A histidine in a loop between two helices, followed by a proline and an aspartate, is the signature of this target, the J domain of a J domain-containing protein. The binding site takes in this loop and the helices on either side, and the binder is a helical minibinder of 93 residues.

Target sequence: MGKDYYRILGLAKGASDEEIKKAYRKQALRFHPDKNKSAGAEDKFKEIAEAYDVLSDAKKKDIYDRCGEDGKSCHCPAIDKGIDR

Starting binder sequence: GLSEEERRELYEDFFEKPVRKRFREIRRETGGDADAVFERLREEFPGIRGTFDLLRRRVRSFSNEVRLMAIEILFDYLRDDPDEAVEILRENQ

Computed backbone of the complex, before any changes:
């Protein structure tokens, strides 16, 4: 089962790039390893960073929005744009 | 103890001006290569090397954008919590 990166960041699907960036900063600060010493905080910090890693890259975000985290649950016929050449 | 204003000035004098400003210069000089940025910061600021090394390990597997933003977030944290900034300085005396 793929992760829901928008939910991890506390966002609705369709959030703008600005909203995604602000949400990453907010959530990463909240679970910052130097601030939040609970056992789950490091895992949360990594999940939040993973979510931003995908949603901050236009190509990764486009694939995720169409195909999900694993990329196997849909079709992506022009992922690398080879057809346009 | 230190007043709120004194703690904020310590953050400005020891983190914002020397380290955060230098981080932005290093980011430009390295073309945004996060590994190069982390290495330069640990070399130029040995008194806070542990803080950068810990952050570097936690974001090692992510893109340059995520990793460089994590450094900005660290400074946002220290700016918003100058008591933590003072504690980091104490640990490295």
């Amino acid at each position: 089962m793929g992760k829901d990166y928008y939910r991890i960041l506390g966002l609705a699907k369709g959030a703008s790039d600005e909203e995604i960036k602000k949400a990453y900063r907010k959530q990463a600060l909240r679970f910052h390893p130097d601030k939040n010493k609970s056992a789950g905080a490091e895992d949360k910090f990594k999940e939040i960073a993973e979510a931003y890693d995908v949603l901050s890259d236009a190509k990764k975000k486009d694939i995720y929005d169409r195909c999900g985290e694993d990329g196997k649950s849909c079709h992506c016929p022009a992922i690398d744009k080879g057809i346009d050449r | 103890g230190l007043s709120e204003e004194e703690r904020r000035e310590l953050y400005e004098d020891f983190f914002e001006k020397p380290v955060r400003k230098r981080f932005r210069e290093i980011r430009r000089e390295t073309g945004g290569d996060a590994d190069a940025v982390f290495e330069r910061l640990r070399e130029e600021f040995p008194g806070i090397r542990g803080t950068f090394d810990l952050l570097r390990r936690r974001v090692r597997s992510f893109s340059n954008e995520v990793r460089l933003m994590a450094i900005e977030i660290l400074f946002d944290y220290l700016r918003d919590d100058p008591d933590e900034a003072v504690e980091i300085l104490r640990e490295n005396q």

All structures and binding changes described here are a model's predictions, not experimental observations. Each design mutates one binder residue and is compared with the baseline, the best design so far, which is initially the starting binder.

What does I73M do? In helix 4 of the binder, I73 packs against the target's Y24, R25, A28 and L29. The mutation is predicted to be strongly deleterious, and no reliable pose emerges. Methionine is also hydrophobic, so the patch probably needs isoleucine's compact, branched shape.

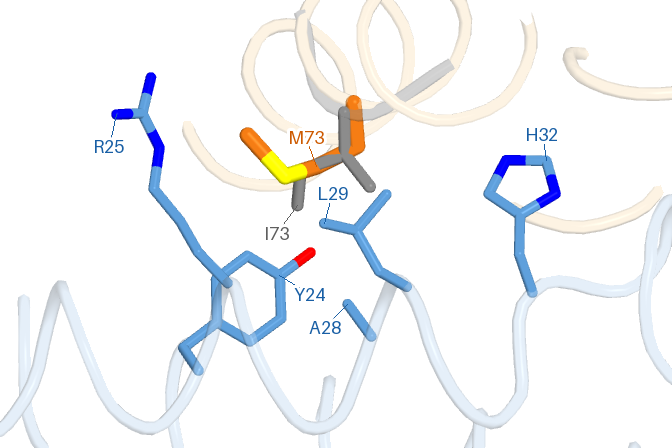
I73M, with the old side chain in gray, the new one in orange and target residues Y24, R25, A28, L29 and H32 in blue. The close-ups each come from a single predicted structure, whose polar contacts are dashed; only those that persist from model to model count as bonds in the text.

How does R58S fare? R58, in helix 3, lies against the target's P33 and E42 and forms a salt bridge with E42. Predicted binding is essentially unchanged, so the baseline stays. Serine touches target F45 instead, while binder T51, L55 and E72 gain contacts with D34, H32 and R25, which may offset the lost bridge.

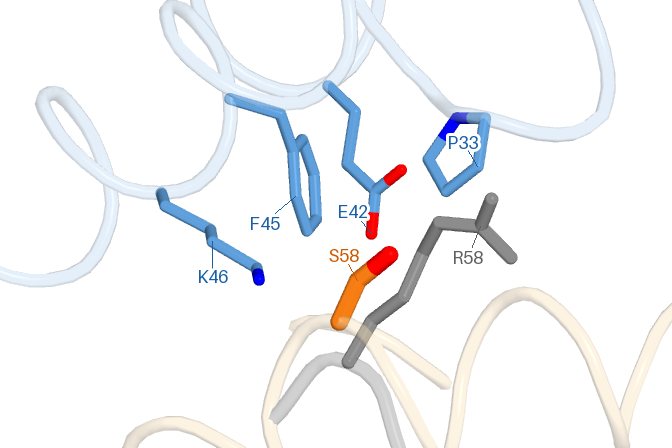
R58S with target residues P33, E42, F45 and K46.

What happens with V66H? V66, in helix 4, sits against target A49, Y52 and D53 and has a backbone hydrogen bond with Y24. This design underperforms badly in silico and cannot be placed with confidence. An imidazole ring is likely too bulky for the space valine fills.

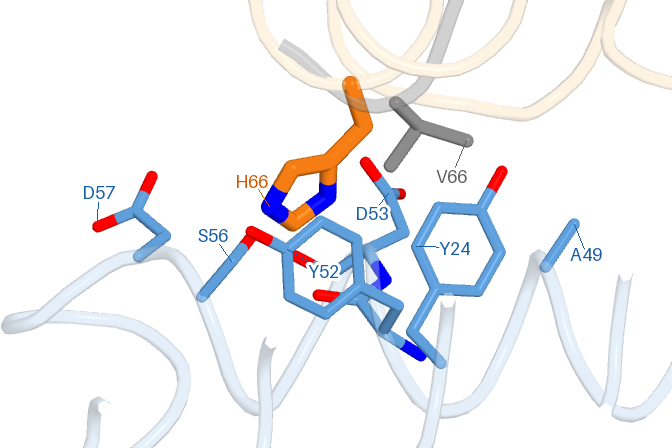
V66H overlaid on the baseline pose, near target Y24, A49, Y52, D53, S56 and D57.

What is the effect of Y77T? Y77 reaches from helix 4 to the target's L29 and its loop residues D34 and K35. The mutation is expected to reduce affinity sharply, leaving the binding mode uncertain. Threonine is presumably too short to cover the surface the aromatic ring spans.

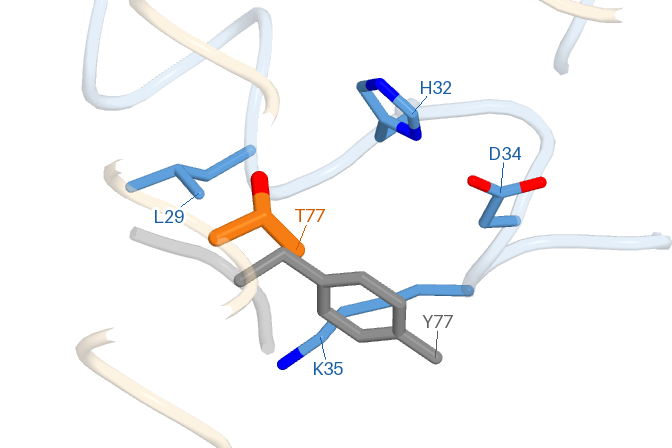
Y77T with target residues L29, H32, D34 and K35.

And S63T? In the loop before helix 4, S63 hydrogen bonds to target D53 through both backbone and side chain. Threonine here is predicted to weaken binding greatly, and the model settles on no dependable pose. The hydroxyl survives, so the added methyl may crowd the turn or misalign those bonds.

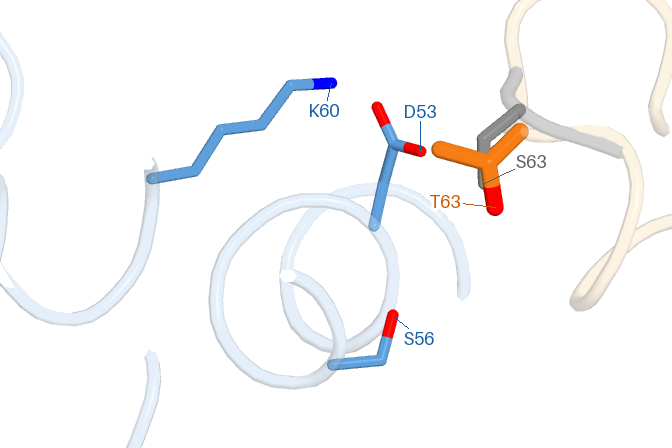
S63T overlaid on the baseline pose, near target D53, S56 and K60.

What does V66T do? It puts a hydroxyl in place of one methyl on the valine that rests against target A49, Y52 and D53. The design outperforms the baseline in silico and replaces it. T66 keeps valine's contacts, adds packing on Y24 and hydrogen bonds to D53, while binder E72 gains a salt bridge with R25. Threonine seems to preserve the fit while giving the aspartate a polar partner.

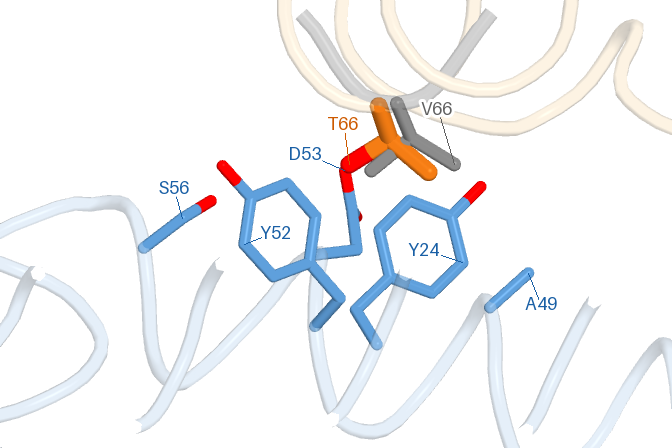
V66T with target residues Y24, A49, Y52, D53 and S56.

What comes of E84Q? E84, in helix 5, has no lasting contact with the target. The mutation is predicted to be neutral and is not kept. Glutamine makes no lasting contact either, so this charge probably matters little to the interface.

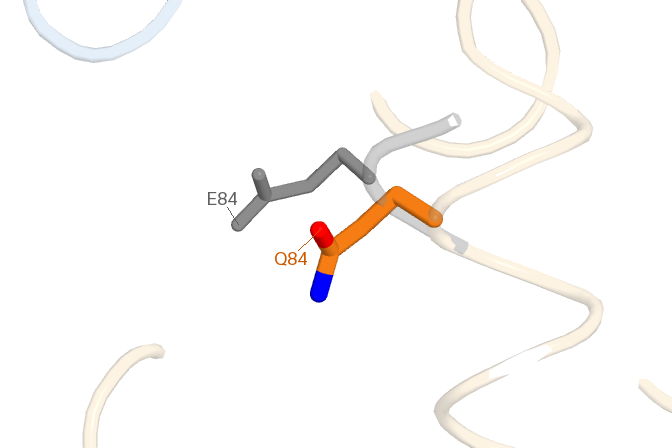
E84Q, with no target residue close enough to show.

How does T66D fare? The baseline's threonine packs among target Y24, A49, Y52 and D53, hydrogen bonding to D53. Predicted binding is severely reduced, with no trustworthy pose. Aspartate lacks the methyl for packing and would put a negative charge beside D53, both plausible causes.

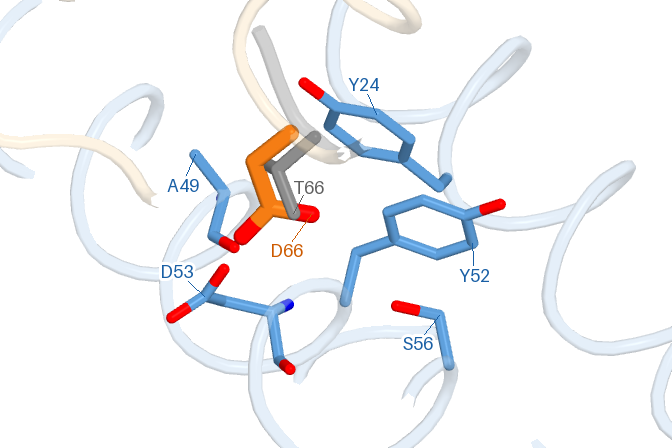
T66D overlaid on the baseline pose, near target Y24, A49, Y52, D53 and S56.

What about D80L? D80, farther along helix 4, only grazes the target's L29. Predicted binding is about the same, and the baseline stands. Leucine does pack on L29, but a hydrophobic contact at this edge of the site apparently adds little.

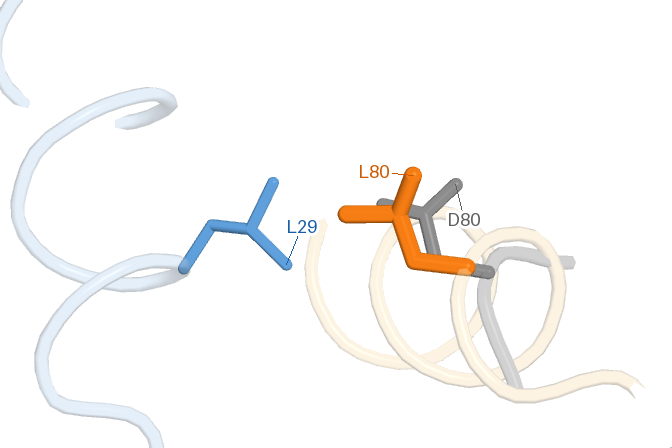
D80L with target residue L29.

What follows from A70G? A70, in helix 4, just brushes target Y24. The design performs on a par with the baseline in silico and is set aside. Glycine stays marginal to Y24, suggesting the methyl contributes little. Elsewhere, binder Y77 gains packing on L29 but loses a hydrogen bond to the D34 backbone, and E72 loses its bridge to R25.

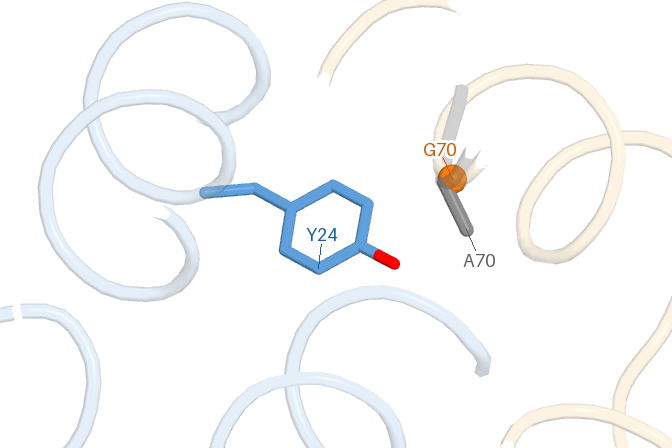
A70G with target residue Y24.

What does I73M do alongside T66? The isoleucine still rests on target Y24, R25, A28 and L29. Once again the mutation is expected to reduce affinity steeply, and no convincing pose results. The apparent need for isoleucine's shape holds with either valine or threonine at 66.

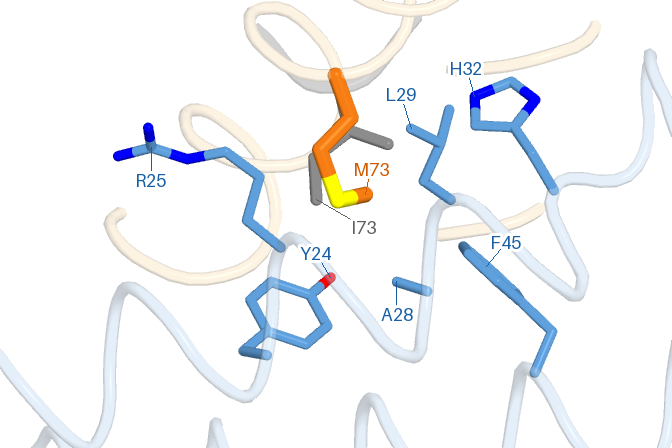
I73M with target residues Y24, R25, A28, L29, H32 and F45.

What is the effect of E72K? E72, in helix 4, forms a salt bridge with target R25. The charge reversal is predicted to weaken binding. The binder adopts a different pose, in which K72 has no stable partner. Repulsion from R25 is a likelier cause than the lost bridge alone, since the A70G design loses that bridge without a predicted penalty.

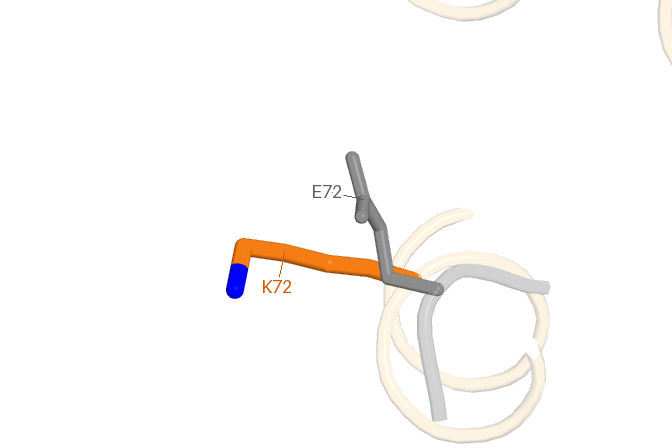
E72K, with the previous binder overlaid on the new pose and no target residue close enough to show.

What happens with T66A? It trims the side chain that contacts target Y24, A49, Y52 and D53 to a methyl. The design underperforms by a wide margin in silico, and its placement is unresolved. Alanine probably leaves a gap. Together with the histidine and aspartate results, this suggests the position wants the branched shape that valine and threonine share.

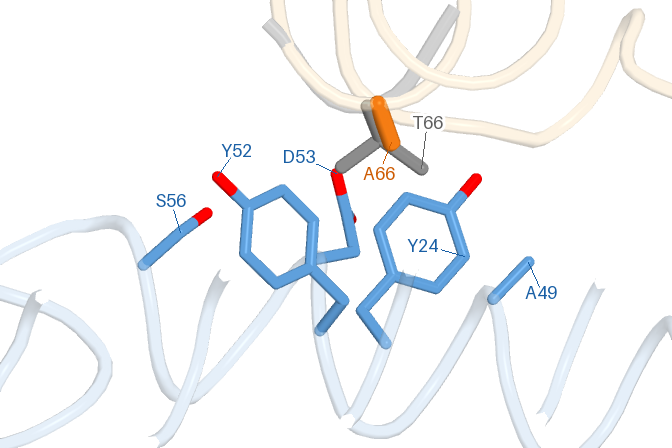
T66A overlaid on the baseline pose, near target Y24, A49, Y52, D53 and S56.

How does F62Y fare? F62, in the loop before helix 4, lies across target A49, E50 and D53. The mutation is predicted to be neutral, so phenylalanine stays. Tyrosine keeps that packing and hydrogen bonds to the backbone of K46, while binder Y77 loses contact with H32. The ring common to both residues probably does the useful work.

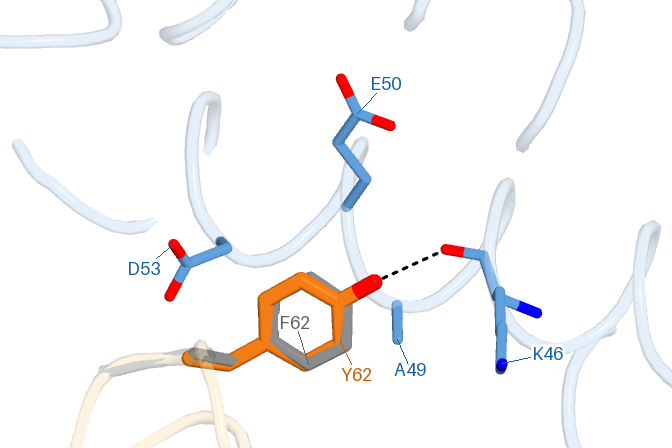
F62Y with target residues K46, A49, E50 and D53.

And I73K? This puts a charge where isoleucine covers target Y24, R25, A28 and L29. It is predicted to be highly deleterious, with no credible pose. Like methionine, lysine is long and unbranched, and it would also bring a positive charge to a largely nonpolar patch beside R25.

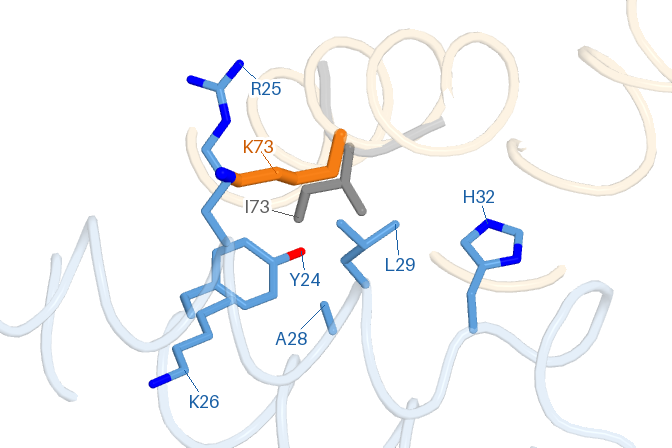
I73K overlaid on the baseline pose, near target Y24, R25, K26, A28, L29 and H32.

What does I88T do? I88, in helix 5, makes no persistent contact with the target. Predicted binding is improved, and this design becomes the baseline, carrying T66 and T88. Threonine packs on target D34. Binder V59 and M69 gain contacts with F45 and Y52, while Y77 loses H32. A smaller, polar residue may suit the charged loop better, though the gain could also come from these wider shifts.

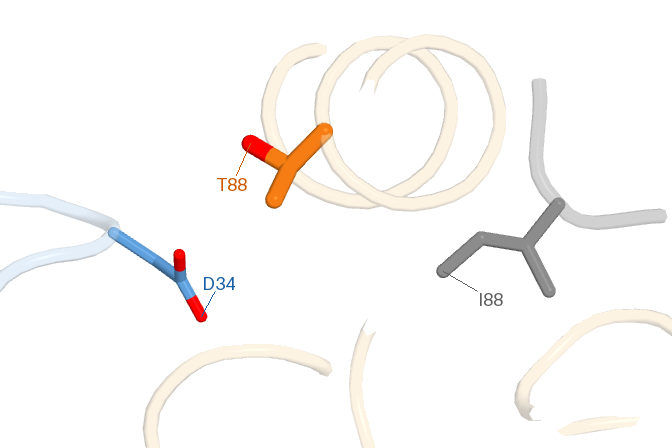
I88T with target residue D34, the previous binder overlaid on the new pose.

What comes of D80Q? The aspartate in helix 4 still makes only glancing contact with target L29. The mutation is expected to enhance affinity and is kept. Q80 packs on L29, as binder D76 now does, and E91 gains a salt bridge with K37, although V59 loses F45. Leucine also removed the charge and reached L29 without predicted benefit, so those changes alone do not explain the result. The polar amide may matter, or T88, which the leucine design lacked.

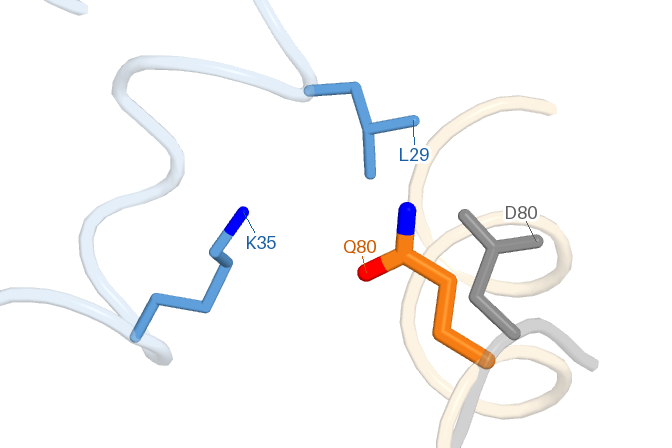
D80Q with target residues L29 and K35.

The best design overall combines V66T, I88T and D80Q. It far outperforms the starting binder in silico, and its interface is predicted with confidence.

Final binder sequence: GLSEEERRELYEDFFEKPVRKRFREIRRETGGDADAVFERLREEFPGIRGTFDLLRRRVRSFSNETRLMAIEILFDYLRQDPDEAVETLRENQ

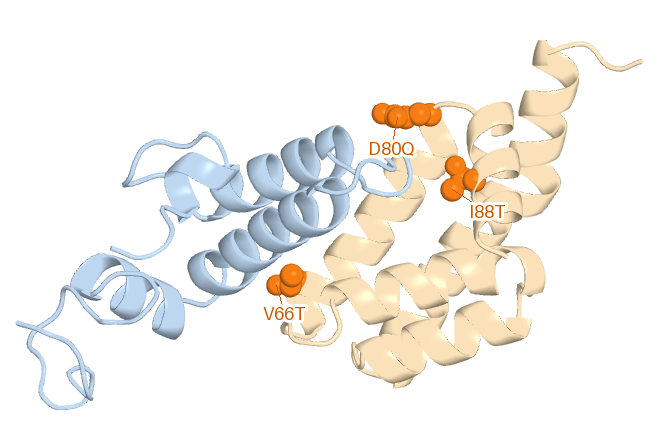
The final complex, with the target in pale blue, the binder in pale orange and the mutated side chains as orange spheres.

What does this target want from a binder? The predictions favor an interface carried by helix 4 and the loop before it. Binder position 73 needs a compact, branched hydrophobe, isoleucine, over target Y24, R25, A28 and L29. Position 66 needs a small branched residue, preferably threonine for its hydrogen bond to D53. Serine at 63 also engages D53, and a large side chain at 77, here tyrosine, reaches D34 and K35. Either phenylalanine or tyrosine serves at 62. Binder E65 and M69 also contact the target but are untested.

Around this core, the predictions favor acidic residues facing target R25 and uncharged polar ones at the rim, glutamine at 80 and threonine at 88. Positions 58, 70 and 84 tolerate the mutations tried. The changes to avoid are long, flexible side chains at 73, a bulky, acidic or undersized residue at 66, branching at 63, a short residue at 77 and a positive charge at 72.